# Reading an antibody interface on a Prevotella DUF4248 protein

The surface this antibody Fv covers is a patchwork of helices and loops, with aromatic and aliphatic side chains in one part and polar residues running out to the C-terminal tail in another. It belongs to the target, a DUF4248 domain-containing protein from an unclassified Prevotella.

Target sequence: MFITNHYDQNTNQSSAIGRMELAQSYFPFLLPRSAWQKFKRLLRENPDLSGFAKQRRRTFLPSEVDTIYHHLGRP

Starting binder: VH: QVQLVQSGAEVKKPGASVKVSCKASGYTSTGRLMHWVRQAPGQGLEWMGWIMFGAGAINYAQKVQGRVTMTADTSTSTAYMDLRSLRSDDTAVYYCARLSGRIDMAVWGQGTTVTVSS VL: DIVMTQTPLSLSVTPGQPASISCKSSQSLLYSSGKSYLYWYLQKPGQPPQLLIYEASNRASGVPDRFSGSGSGTDFTLKISRVEAEDVGIYYCMQSRETPYTFGQGTKVEIK

Predicted complex (target, then binder):
């Protein structure tokens, strides 16, 4: 998918990622809401990540994604 | 401290299967990935895939997809790699490893030698 | 798949002399955080690989400061300022930017 250079740069640079998209990177065969529910449980059960399970934003900042990767590993 | 201990060496015939275990100690495994990497004699390292403890998420390398099953038992912190329909070119040392994530947990198992010969 | 190319594939070094190993990736290893997901491992004879450098330039705990990593994007270098006998083995670079994780071919380092 290529619409503009803006989209290419956002996929290669700092941009927020949707929480269902991040969850599906770990659970690629689950539907988005199901993947998020499973992933949310994982976040809640990890003391260093439990705040991400409670946040109201539906996206994660790049630094937040890196924190998640630090604790779980990259998908 | 943080340690991965693998099952012992195996000698198999072509067409058989092998199941290698990898027990993690010194940390909580839930939600964390475990990778499998193999190394044929005199060759480099080949990534085989990862499994997530406690959640059933799995990613297999395309080259072994269809012949490999990875499982994990969170209660014992043990990961398993089952490779079926063995061929002579599956002869290798098989490692479990933490390849990304926390650096203080970036460890490899001691390796399990699997020899496939007729 | 991201192809990782190491050069040279073999080094024979006089003790106390420097060594340099290059690793080039077929695609950028930069992530949106600015990190390059490039790692260096040493596999000593008869041992599993051990982590030396993470995210291109950071030494893992317990790794002597004679080891340094540099580079970003697609071109990376591991330097050993003074090679010692315990440094012999095969050095691998690895990327974790995307699956499948891929390794360089390895660089065998020997003492002359």
């Amino acid at each position: 998918m290529f619409i503009t250079n803006h989209y290419d740069q956002n996929t290669n640079q700092s941009s927020a990622i949707g929480r269902m998209e991040l969850a599906q990177s770990y659970f690629p065969f689950l539907l988005p809401r199901s993947a998020w529910q499973k992933f949310k449980r994982l976040l809640r059960e990890n003391p260093d990540l439990s705040g991400f399970a409670k946040q109201r934003r539906r996206t994660f900042l790049p630094s937040e994604v890196d924190t998640i990767y630090h604790h779980l590993g990259r998908p | 401290q943080v340690q991965l201990v693998q099952s012992g060496a195996e000698v198999k015939k072509p067409g058989a299967s092998v199941k290698v275990s990898c027990k993690a100690s010194g940390y909580t495994s839930t939600g964390r990935l475990m990778h499998w990497v193999r190394q044929a004699p005199g060759q480099g390292l080949e990534w085989m895939g990862w499994i997530m403890f406690g959640a059933g998420a799995i990613n297999y390398a395309q080259k072994v997809q269809g012949r490999v099953t990875m499982t994990a038992d969170t209660s014992t912190s043990t990961a398993y790699m089952d490779l079926r329909s063995l061929r002579s070119d599956d002869t290798a040392v098989y490692y479990c490893a933490r390849l990304s994530g926390r650096i203080d947990m970036a460890v490899w198992g001691q390796g399990t030698t699997v020899t496939v010969s007729s | 798949d991201i192809v990782m190319t190491q050069t040279p594939l073999s080094l024979s070094v006089t003790p106390g002399q420097p060594a340099s190993i290059s690793c080039k990736s077929s695609q950028s290893l930069l992530y949106s955080s600015g990190k390059s997901y490039l790692y260096w491992y040493l596999q000593k004879p008869g041992q599993p690989p051990q982590l030396l450098i993470y995210e291109a330039s950071n030494r893992a705990s317990g790794v002597p400061d004679r080891f340094s990593g540099s580079g970003s994007g697609t071109d990376f270098t591991l330097k050993i300022s003074r090679v010692e006998a315990e440094d012999v083995g095969i050095y691998y670079c690895m990327q974790s930017r995307e699956t499948p994780y891929t390794f360089g071919q390895g660089t065998k380092v020997e003492i002359k």

All structures and outcomes here come from computation, not from experiment. HC and LC mark the binder's heavy and light chains, numbered sequentially along each chain and not by an antibody scheme. Each candidate is made from the incumbent, the best design so far, and compared with it.

## HC S100F

Gain, loss or no change from HC S100F? A predicted loss. In CDR-H3, HC Ser100 hydrogen-bonds to the backbone of target Arg74. Phenylalanine removes the hydroxyl and adds a bulky ring, either of which could hurt, though the candidate cannot be placed reliably on the target.

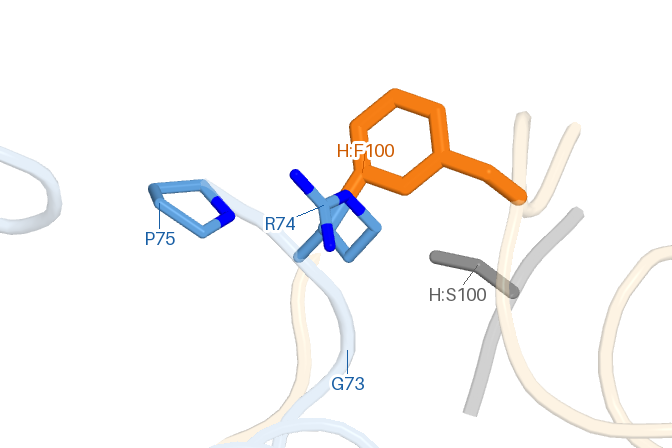
HC S100F beside target Gly73, Arg74 and Pro75, with the old side chain gray, the new one orange and the target blue. Dashes in these pictures mark polar contacts in a single prediction; some don't hold up in repeat predictions, and the text doesn't count them.

## LC S32N, S33T and Y101E

Up, down, or flat: binding after LC S32N, S33T and Y101E? Flat, by prediction, so the incumbent stays. LC Asn32 loses serine's hydrogen bonds to target Ser14, LC Glu101 loses tyrosine's bond to the target Arg74 backbone, and LC Tyr31 no longer bonds to target Tyr69. LC Thr33 settles against target Pro62, which may compensate.

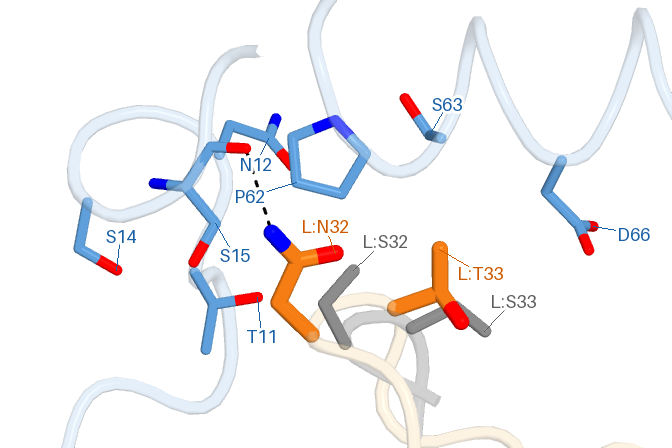
LC S32N and S33T near target Ser14, Ser15, Pro62 and Asp66.

## HC L33R

Suppose HC L33R is introduced. What happens to binding? It is predicted to weaken sharply. In CDR-H1, HC Leu33 rests on target Gly73 and makes a backbone-to-backbone hydrogen bond with target Leu72. No dependable arrangement emerges for arginine, whose length and charge probably fit poorly so near the target's main chain.

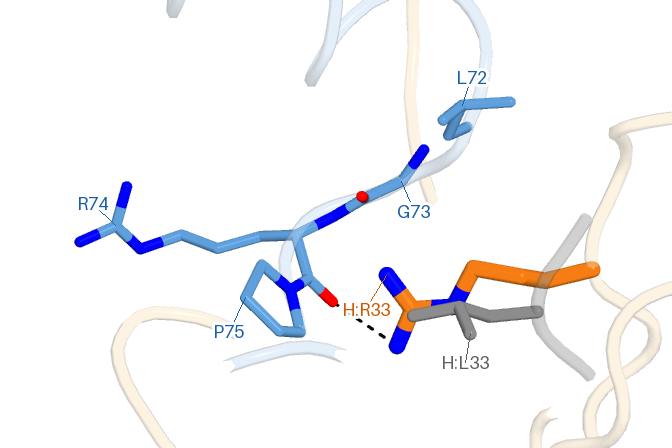
HC L33R with target Leu72, Gly73, Arg74 and Pro75.

## HC L33V

Would you expect HC L33V to loosen the binder's hold? Yes, the modelled hold loosens. Valine stays nonpolar but is shorter and branches next to the backbone, so it may not reach target Gly73 as leucine does. Its actual contacts are uncertain.

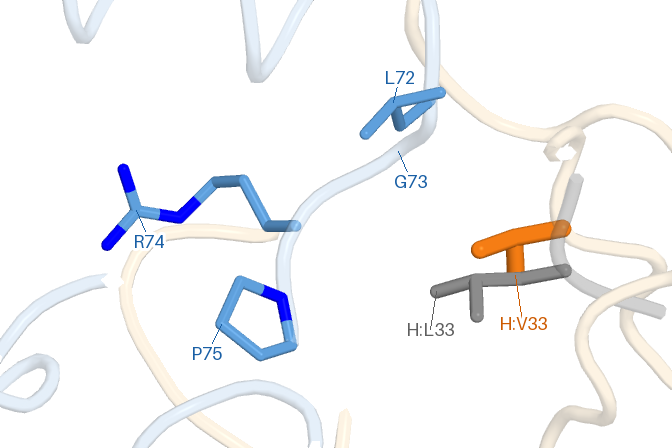
HC L33V beside target Leu72 through Pro75.

## HC A57I

Gain, loss or no change from HC A57I? A large computed loss. In CDR-H2, the methyl group of HC Ala57 lies against target Phe27. Isoleucine would suit an aromatic neighbor chemically, so lack of room is the likelier problem, although there is no trustworthy structure to confirm it.

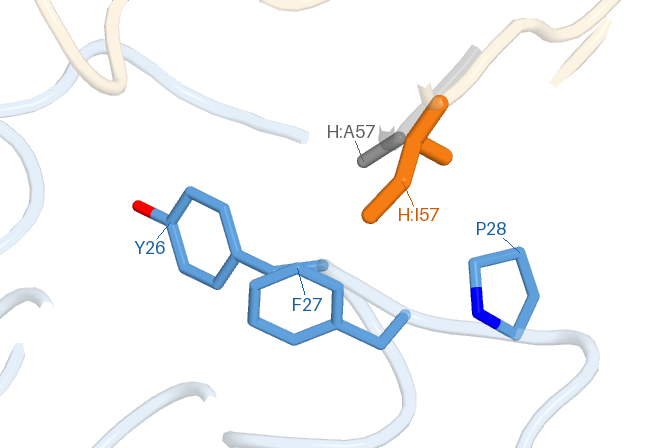
HC A57I near target Tyr26, Phe27 and Pro28.

## LC S96Q

Up, down, or flat: binding after LC S96Q? About flat in the model, and the edit is not kept. This CDR-L3 position bonds to target Arg74 through its own backbone, which glutamine does just as serine did. Elsewhere, HC Leu33 gains contact with target Arg74 and HC Leu99 with target His71 and Leu72, while LC Tyr31 lets go of target Tyr69. These shifts may cancel.

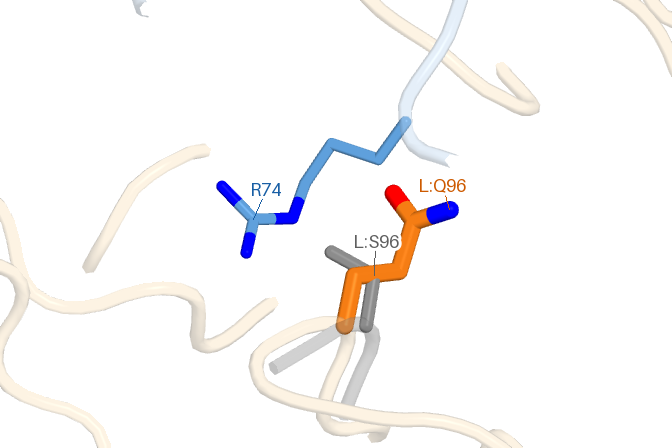
LC S96Q beside target Arg74.

## HC L33P with LC T99A and Y101R

Suppose HC L33P, LC T99A and LC Y101R go in together. What happens to binding? It is expected to weaken. In the incumbent, HC Leu33 bonds to target Leu72, LC Thr99 grazes target Pro75, and LC Tyr101 bonds to target Arg74. Proline lacks a backbone NH, and arginine could repel target Arg74, but the new geometry is unresolved and no edit can be singled out.

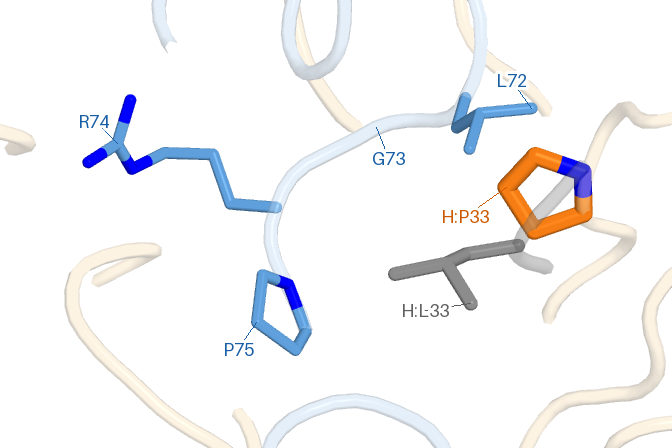
HC L33P with target Leu72 through Pro75.

## HC R32Y with LC S33T and S96R

Would you expect HC R32Y, LC S33T and LC S96R to loosen the hold? Yes, the predicted hold loosens greatly. Tyrosine may not reproduce the bond from HC Arg32 to the target His71 backbone, and LC Arg96 adds positive charge where serine bonds to target Arg74. LC Ser33 has only faint contacts to lose. Without a reliable model of the complex, the blame cannot be divided.

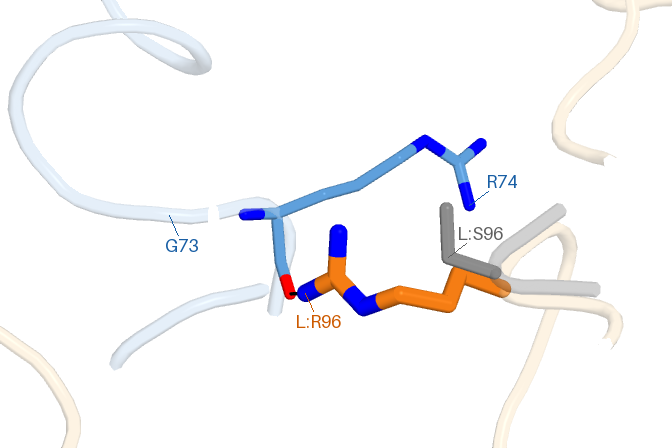
LC S96R near target Gly73 and Arg74.

## HC A57M

Gain, loss or no change from HC A57M? A heavy predicted loss. Methionine is more flexible than isoleucine, yet it too leaves the binder's placement in doubt. The spot where alanine meets target Phe27 appears to limit size, whatever the branching.

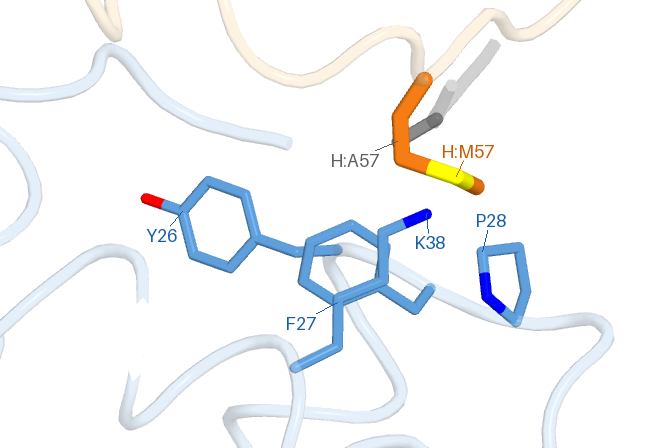
HC A57M with target Tyr26, Phe27, Pro28 and Lys38.

## HC L33Y

Up, down, or flat: binding after HC L33Y? Far down, as computed. Leucine's fit against target Gly73 gives way to no convincing arrangement. Glycine allows a close approach to the target's backbone, and a rigid ring may obstruct that approach.

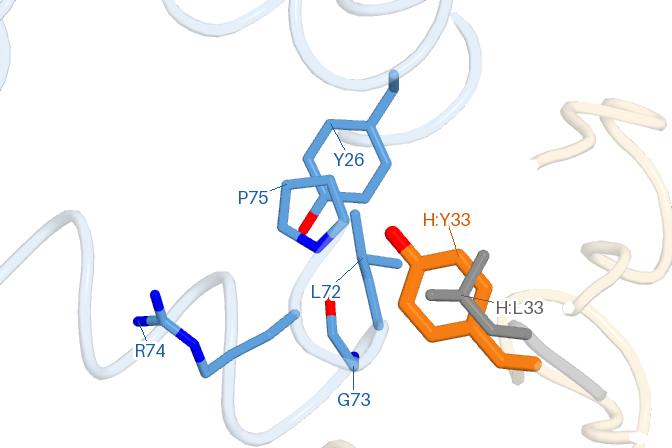
HC L33Y laid onto the earlier design's pose, near target Tyr26 and Leu72 through Pro75.

## HC L33R and R102Y with LC T99L

Suppose HC L33R, HC R102Y and LC T99L are combined. What happens to binding? It is predicted to weaken. Besides replacing HC Leu33, this candidate alters HC Arg102, which lies against target His70 and pairs with its backbone, and LC Thr99, at the fringe of target Pro75. The drop is smaller than for HC L33R alone, but the new contacts are too uncertain to say why.

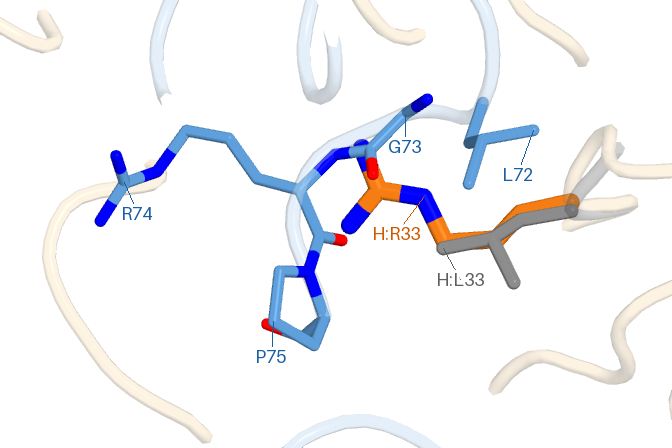
HC L33R laid onto the earlier design's pose, beside target Leu72 through Pro75.

## HC M52L and A57G with LC Y31V

Would you expect HC M52L, HC A57G and LC Y31V to loosen the hold? No, the modelled hold tightens greatly, and this candidate replaces the starting design as incumbent.

HC Leu52 keeps methionine's contacts with target Tyr26 and Leu42 and adds Phe27, while HC Gly57 only brushes the two rings. HC Trp50 now reaches target Tyr26, and HC Leu33 reaches target Arg74. LC Val31 gives up tyrosine's packing and hydrogen bond with target Tyr69. Plausibly, removing alanine's methyl lets the branched leucine and its neighbors nestle into the hydrophobic patch, but the credit belongs to the edits as a set.

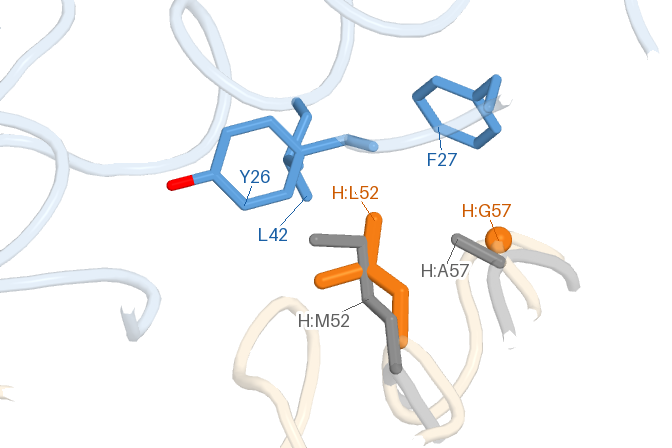
HC M52L and A57G with target Tyr26, Phe27 and Leu42.

## LC L30S

Gain, loss or no change from LC L30S? A predicted gain, and the edit joins the incumbent. Neither leucine nor serine at this CDR-L1 position touches the target consistently, so the contacts do not explain the result. An indirect effect on loop shape is possible.

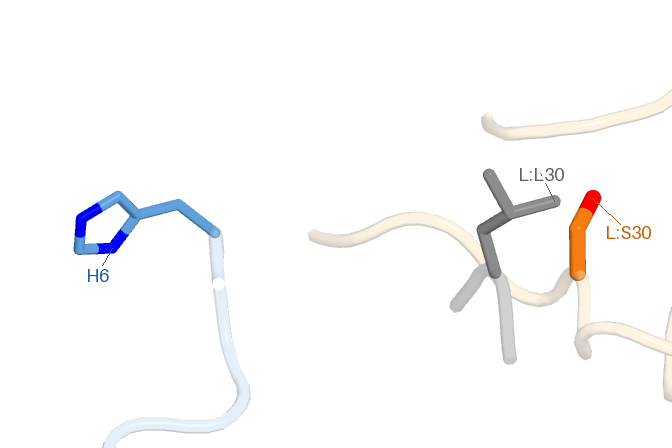
LC L30S shown with target His6.

## HC A55S

Up, down, or flat: binding after HC A55S? Sharply down, by prediction. In the incumbent, HC Ala55 skims target Phe27, Lys38 and Leu42. Serine presses against Phe27 and bonds through its backbone to Lys38, but HC Ile58 loses contact with target Phe29. A hydroxyl may be costly in these largely nonpolar surroundings, or may shift CDR-H2 enough to outweigh the local gains.

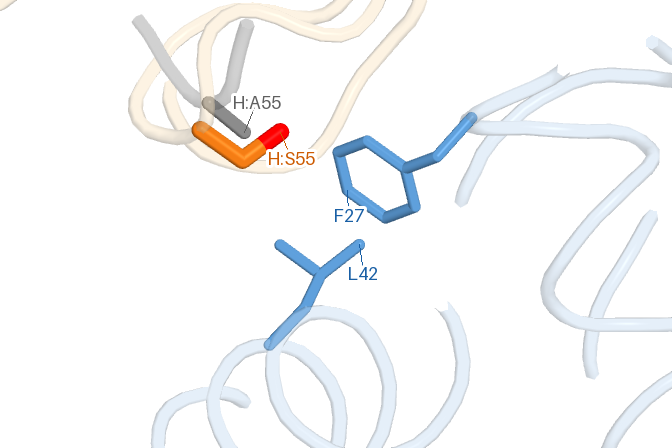
HC A55S near target Phe27 and Leu42.

## LC S33Y

Suppose LC S33Y is introduced. What happens to binding? Little change is expected, and the incumbent stands. LC Ser33 by now sits against target Pro62 and hydrogen-bonds to target Asp66. Tyrosine leans on target Ser63 instead, while LC Lys35 turns its packing with Asp66 into a salt bridge. The acid keeps a polar partner either way, which may explain the even trade.

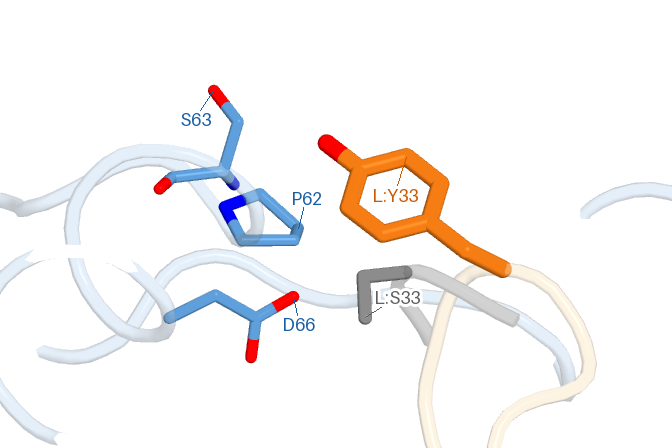
LC S33Y with target Pro62, Ser63 and Asp66.

## HC G57F

Would you expect HC G57F to loosen the hold? Yes, the computed hold is far looser, and glycine stays. Where glycine lightly meets target Tyr26 and Phe27, phenylalanine contacts target Tyr26, Gly73, Arg74 and Pro75, with the binder sitting differently on the target. The ring probably cannot fit the earlier arrangement, consistent with isoleucine and methionine here.

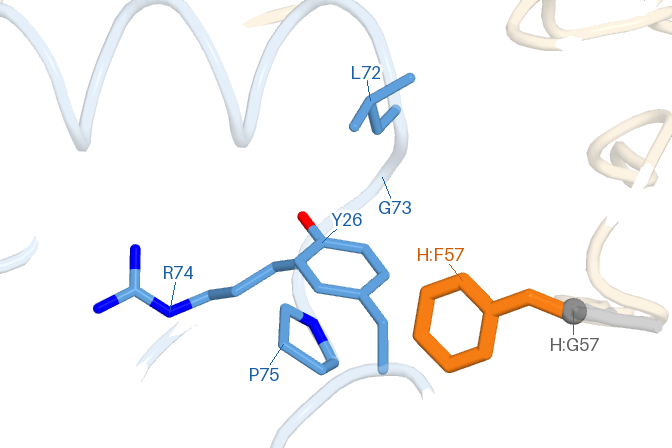
HC G57F with the old binder laid onto the new pose, near target Tyr26 and Leu72 through Pro75.

## What does this target want from a binder?

The best design in the series carries HC M52L, HC A57G, LC Y31V and LC L30S. Its predicted binding is far better than the start's, and its interface is modelled with moderate confidence.

Final binder: VH: QVQLVQSGAEVKKPGASVKVSCKASGYTSTGRLMHWVRQAPGQGLEWMGWILFGAGGINYAQKVQGRVTMTADTSTSTAYMDLRSLRSDDTAVYYCARLSGRIDMAVWGQGTTVTVSS VL: DIVMTQTPLSLSVTPGQPASISCKSSQSLSVSSGKSYLYWYLQKPGQPPQLLIYEASNRASGVPDRFSGSGSGTDFTLKISRVEAEDVGIYYCMQSRETPYTFGQGTKVEIK

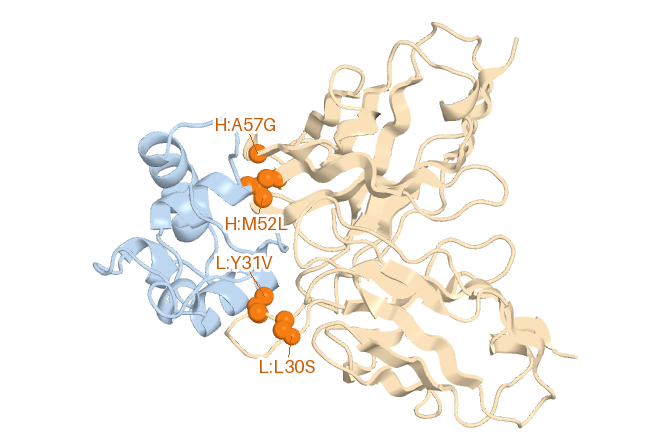
The whole final complex, with the target pale blue, the binder pale orange and side chains that differ from the start as orange spheres.

Along the target's C-terminal stretch, the predictions favor hydrogen bonds to the main chain: HC Arg102 to His70, HC Arg32 to His71, HC Leu33 to Leu72, and the hydroxyls of HC Ser100 and LC Tyr101 to Arg74. The backbones of LC Ser96 and Arg97 also hold target Arg74. Leucine outranks valine, arginine and tyrosine at HC 33, and small, polar serine outranks phenylalanine at HC 100.

At the patch of target Tyr26, Phe27, Phe29 and Leu42, they favor hydrophobic packing from HC Trp50, Leu52 and Ile58, with very small neighbors: alanine at HC 55 and glycine at HC 57, though glycine is tested only in combination. Around target Asp66, the polar LC Ser33, Lys35 and Tyr37 form an edge where position 33 appears more forgiving.

The changes to avoid, on these predictions, are bulk at HC 57 or HC 100, a hydroxyl at HC 55, and replacing HC Leu33.